# A minibinder on the strand edge of a nucleotidyltransferase

The binder covers an exposed strand of its target, a nucleotidyltransferase, along with neighboring loops and a charged patch. Its first strand pairs with the target's strand, while its acidic first helix lies over the patch.

Target: MEAQKDFKELLELFNGHKVEYMIVGAYALAFYGVPRFTADIDIFVHPSPENAKKILSALADFGFSSLSLTIEDFQNPDSVVQLGVPPVRIDIITSITGVTWEDADKGKQEGLYGDVPVHFLGKEQYITNKRATGRKKDLADLESLGEE

Starting binder: MDDDDDDEDDELFEEFDRLLEEAFGEDNEIAEERKKEIFYVIRRKKGEPPRIIIFFPDELIFDRDVDPDEDPEAILLQAIFDFLSELLKALKQ

Modelled complex:
Amino acid sequence: MEAQKDFKELLELFNGHKVEYMIVGAYALAFYGVPRFTADIDIFVHPSPENAKKILSALADFGFSSLSLTIEDFQNPDSVVQLGVPPVRIDIITSITGVTWEDADKGKQEGLYGDVPVHFLGKEQYITNKRATGRKKDLADLESLGEE
Amino acid sequence: MDDDDDDEDDELFEEFDRLLEEAFGEDNEIAEERKKEIFYVIRRKKGEPPRIIIFFPDELIFDRDVDPDEDPEAILLQAIFDFLSELLKALKQ
């Protein structure tokens, strides 16, 4: 699977700015061996004022410096910022169902996106999240992992 | 919050690409190249209307809240279509 250039660039910038994040969703499922090819990457970020400043700095270097995004967009849970960078989309989310940042951070796994070192949601936390969300699509993802 | 319906979004954008080809015909290759230079943000916060911001590349071309009865993705795609239509008209002058 070839790595998408815009995803690599953003993840490198997040690493360089020491953003606290982990990949969730379809690319986390792929990390655990169930390939999914989507145009969207889902990134769970630590909702704090300190991390929000780092996110904004990374986004400015990525090319989003003229946007109306602020610290408030990233410092609190229950927010989604979807960045369209055609042909792909990057979803930056400040909470996931059923799993706190603290538990996710404790369980996070180290991996690669292409040649970029990145953080992934831990397998236990992935399972917890999908069970808590509970949509047919989420339960199908769990079945693909051999979980229910 | 982590409820991203990737498959349904992919189908919507694929349908949009077909609509672009029907609308622009021979000019669609140009439209598709220019579409790659459009960046957008959809900002969603609990308790607030979604907001859509579009720029090309550093120029703001669209910025408003989405009304409760509107579909944010439909508004986004309509705004992109309108912008590409105006861009192609300008190129033919």

All structures here are computed, and each outcome is a predicted shift in binding rather than a measurement. Every round mutates the baseline, the leading design at that point. Mutations are always in the binder and come in pairs, which makes individual effects hard to separate.

## The first helix and the charged patch

Round 1 makes D2->F and D6->N, with no appreciable computed change. F2 leaves target I96 and N129 for V80, while N6 removes a negative charge near target D40, D42 and D91. Easing that repulsion might be expected to help, but the pair gains nothing and the baseline stays.

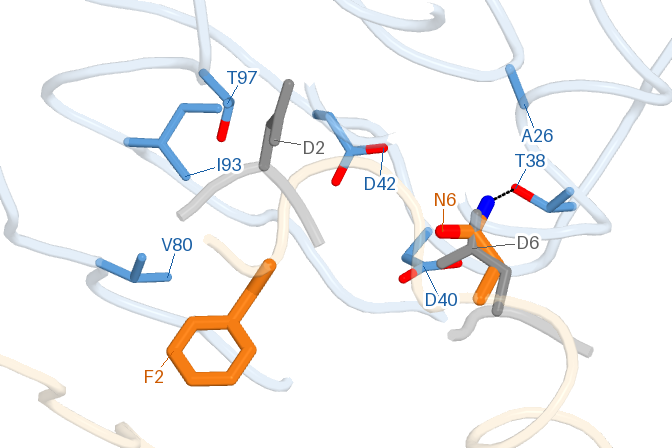
Binder D2->F and D6->N near target D40, D42 and V80, with old side chains gray, new ones orange and target residues blue. Dashes in these pictures mark polar contacts in a single prediction; some don't hold up in repeat predictions, and the text doesn't count them.

In round 2, D9->E with K35->M is computed to be unfavorable. E9 keeps the salt bridge to target R89 and stays near acidic D40, while M35, in the second helix, gains contact with target P86. Binder D2 loses its hydrogen bond to target N129, but the contacts offer no clear explanation.

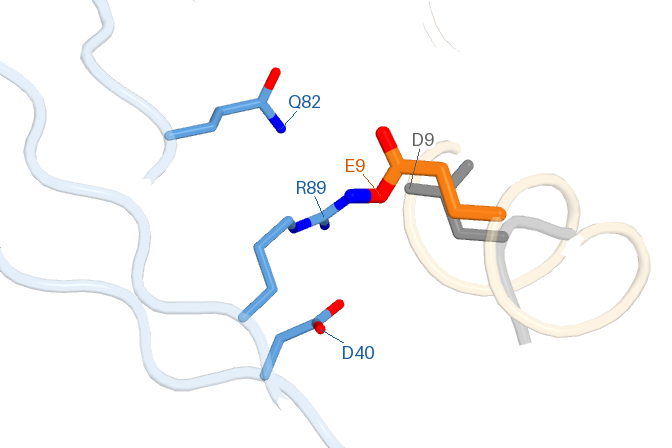
Binder D9->E with target D40, Q82 and R89.

## The paired strand and its flanks

Round 3 combines I38->L and F39->Q and is computed to be unfavorable. Loop position 38 only grazes the target either way. F39, on the first strand, lies against target F64 and V85, whereas Q39 retains only F64. A polar amide probably suits this nonpolar surface less well.

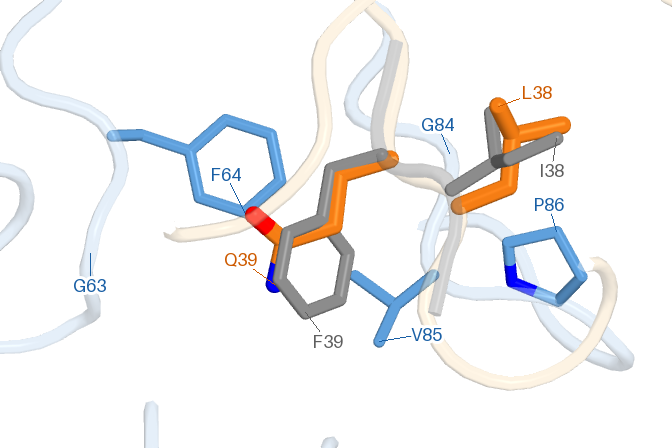
Binder I38->L and F39->Q with target F64, V85 and P86.

I38->A and F39->L, in round 4, are computed to be strongly unfavorable. The binder can no longer be placed reliably, so its new contacts are unknown. Shrinking both side chains may remove support near target F64, V85 and P86.

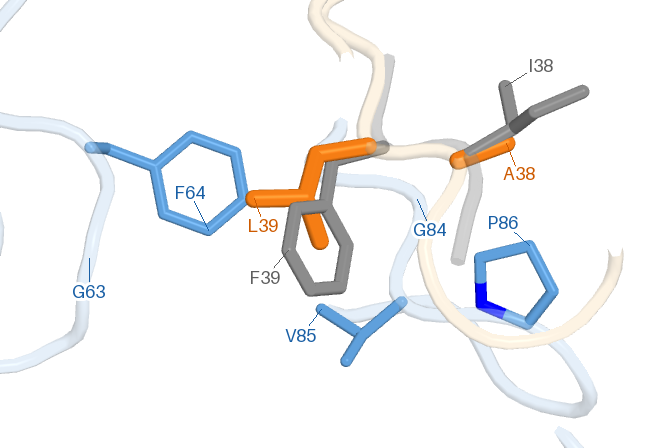
Binder I38->A and F39->L beside target F64, G84 and V85.

Round 5 brings R43->K and E73->M, which are computed to be favorable. On the first strand, K43 preserves arginine's salt bridge to target D73, rests against that residue and adds a hydrogen bond to the backbone of target S68. Binder M73, in the third helix, only brushes target R89, as the glutamate did. Lysine's fit is a plausible cause, though it is not isolated. Both mutations enter the baseline.

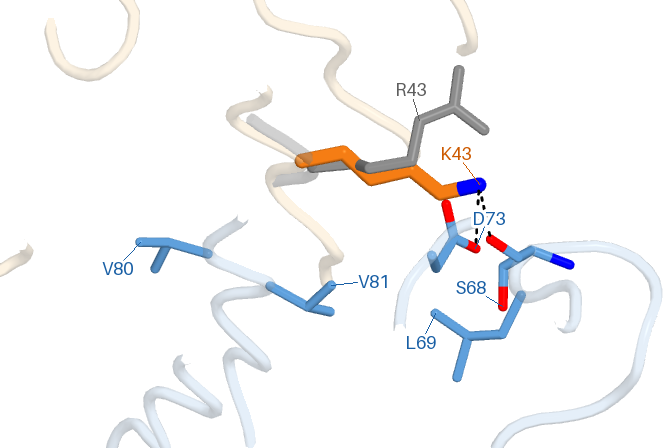
Binder R43->K with target S68, L69 and D73.

For round 6, I38->G with V41->L is computed to be very unfavorable, leaving no dependable model of the complex. V41 had nestled against target F64 and L83. Leucine may fit poorly there, or glycine may loosen the loop leading into the strand.

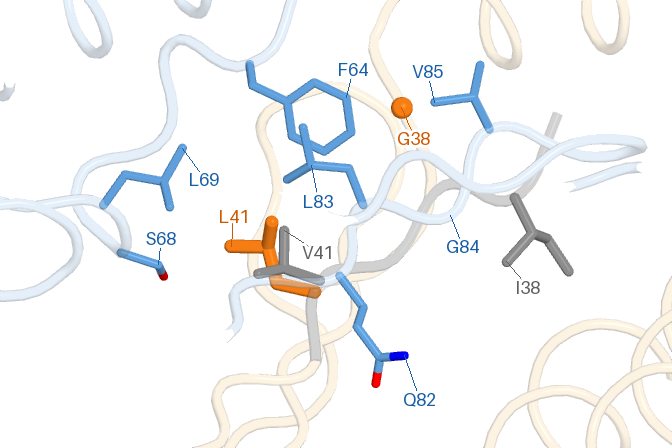
Binder I38->G and V41->L near target F64, L83 and G84.

Round 7, I42->M and I53->G, is computed to be highly unfavorable. M42 keeps the backbone hydrogen bond to target Q82, but G53 gives up the second strand's isoleucine contact with target S68. The binder moves, and its F39 leaves target V85 and P86. Glycine may destabilize the binder's own sheet.

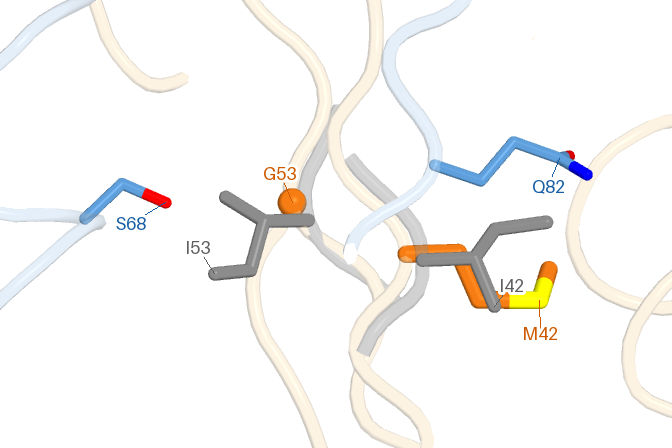
Binder I42->M and I53->G with target S68 and Q82.

Round 8 pairs K43->R with K46->F and is computed to be strongly unfavorable. R43 still bonds to target D73 and S68 but leans toward L69. Loop residue F46 keeps the backbone bond to target D78 while losing lysine's side-chain contact. A positive charge may suit that acidic neighbor better, so the loss cannot be assigned to arginine alone.

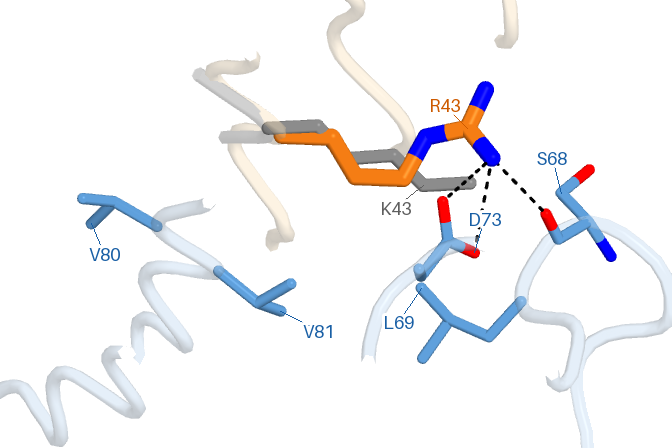
Binder K43->R among target S68, L69 and D73.

K36->Y and F55->I, in round 9, are computed to be unfavorable by a wide margin. Y36, in the second helix, gains contact with target P86 and P87, and position 55 on the second strand trades target S68 for F64. The new nonpolar contacts do not compensate, perhaps because the phenylalanine ring supports this flank.

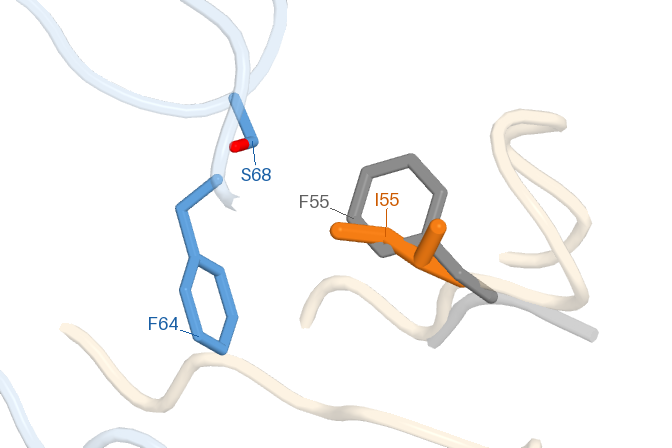
Binder F55->I with target F64 and S68.

## Where the helix and strand meet the target

Round 10 makes D6->G and R44->L, and is computed to be about neutral. G6 removes a charge near target D40, along with most of that contact. L44 loses the hydrogen bond to target Q82 but keeps the backbone pairing with V80. Neither original side chain appears essential, and the baseline is unchanged.

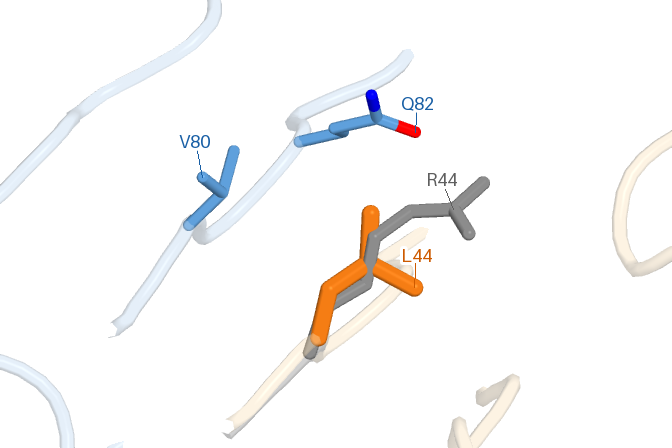
Binder R44->L with target V80 and Q82.

In round 11, D5->R with K43->E is computed to be very unfavorable. R5 loses the aspartate's contact with target K137. E43 gives up the bond to target S68 and puts a negative charge beside target D73, turning a salt bridge into a likely repulsion.

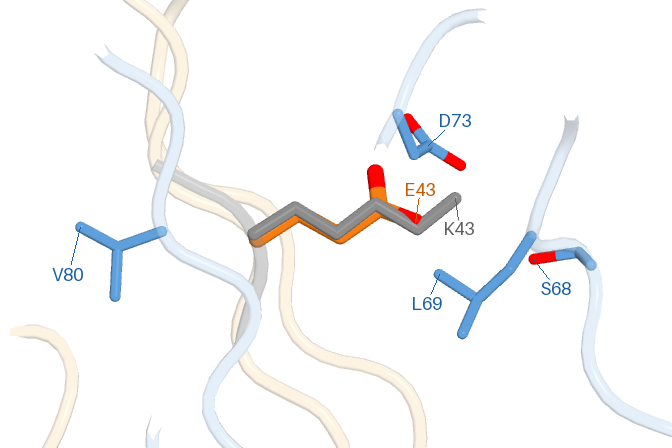
Binder K43->E near target S68, L69 and D73.

M1->V and D3->L make little computed difference in round 12 and are not kept. V1 settles against target D78 and V80, while L3 exchanges a hydrogen bond to target T133 for contact with V24. The binder's tip seems able to rearrange at little cost.

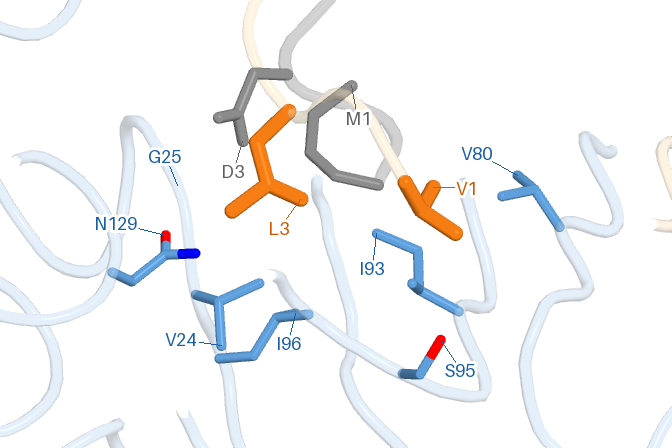
Binder M1->V and D3->L with target V24, V80 and I93.

Round 13, D5->Y with Y40->V, is computed to be markedly unfavorable. Y5 moves from target K137 to V80. V40 retains the backbone bond to target G84 but lacks the ring that covered G84 and reached R89. Glycine leaves space that an aromatic neighbor can fill, which may explain part of the loss.

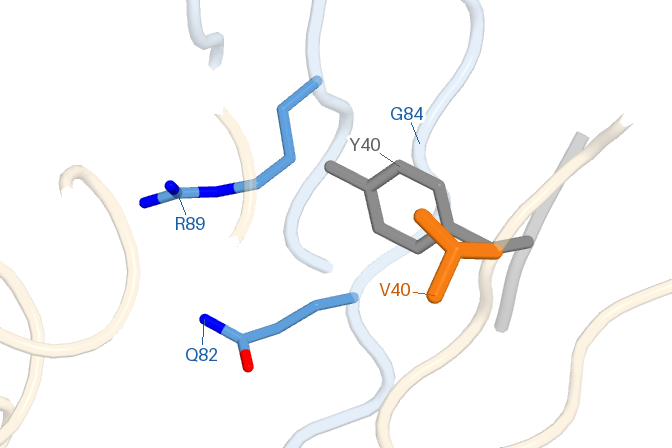
Binder Y40->V with target Q82, G84 and R89.

Round 14 combines V41->A and K43->Y, computed to be strongly unfavorable. No trustworthy arrangement emerges. Alanine offers less surface to target F64 and L83, and tyrosine cannot form a salt bridge with target D73, so either could be responsible.

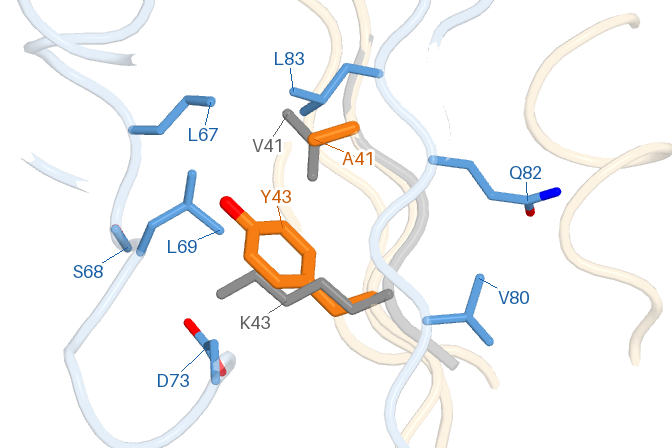
Binder V41->A and K43->Y near target D73, Q82 and L83.

I42->R and K43->A, in round 15, are also computed to be highly unfavorable, with the binder's placement again uncertain. Alanine removes the charge facing target D73, and the neighboring arginine, which should point to the other face of the strand, is unlikely to replace it.

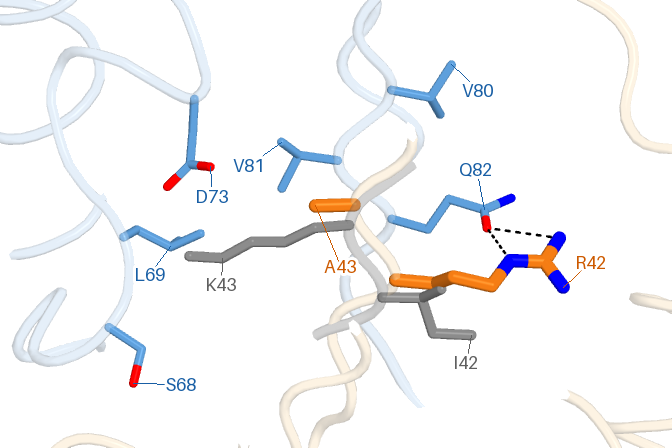
Binder I42->R and K43->A with target S68, D73 and Q82.

Round 16 makes D2->S and D3->E, leaving computed binding essentially level. S2 only skims the target, and E3 loses the hydrogen bond to target T133. The tip again looks tolerant, and the baseline stands.

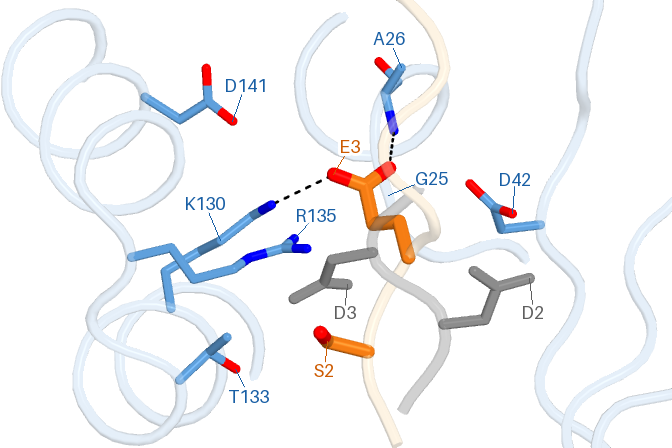
Binder D2->S and D3->E near target D42, T133 and R135.

In round 17, D7->E with R44->E is computed to be favorable. Helix residue E7 comes into light contact with target R36 and K137, where aspartate had no lasting partner. E44 drops the bond to target Q82 but maintains backbone pairing with V80. Binder D10 takes over the salt bridge to target R89 from D9 and forms hydrogen bonds with target T38 and the A39 backbone. A better-seated helix may explain the gain, though neither mutation can claim it alone. Both are kept.

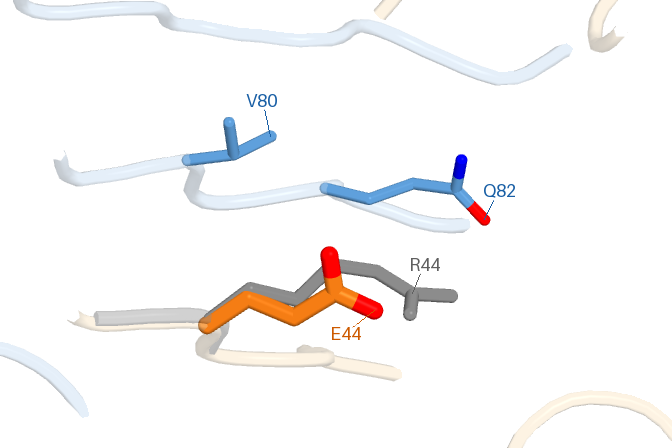
Binder R44->E with target V80 and Q82.

## What the target asks of a binder

The best design carries D7->E, R43->K, R44->E and E73->M. Its interface is modelled with confidence, and its predicted binding is far better than at the start.

Final binder: MDDDDDEEDDELFEEFDRLLEEAFGEDNEIAEERKKEIFYVIKEKKGEPPRIIIFFPDELIFDRDVDPDEDPMAILLQAIFDFLSELLKALKQ

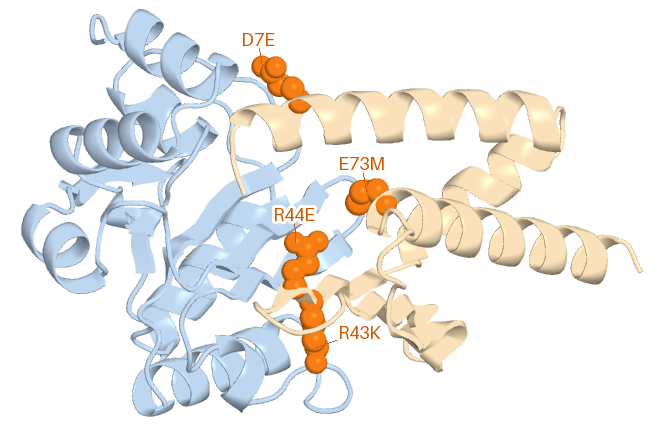
The final complex, with the target pale blue, the binder pale orange and side chains changed from the start as orange spheres.

The predictions favor a binder whose positions 40, 42, 44 and 46 pair through the backbone with target G84, Q82, V80 and D78. Along that stretch they favor aromatic F39 against target V85 and P86, Y40 over G84, compact V41 against F64 and L83, lysine at 43 for D73, and K46 beside D78. Binder I53 and F55 provide bulk near target S68, while acidic D10 links the helix to target T38 and R89.

Binder positions 1 to 3, 6 and 44 appear more forgiving. Although these lessons come from paired mutations, the predictions argue against removing or reversing the charge at 43, resizing V41, replacing the rings at 39, 40 or 55, and putting glycine at 38 or 53.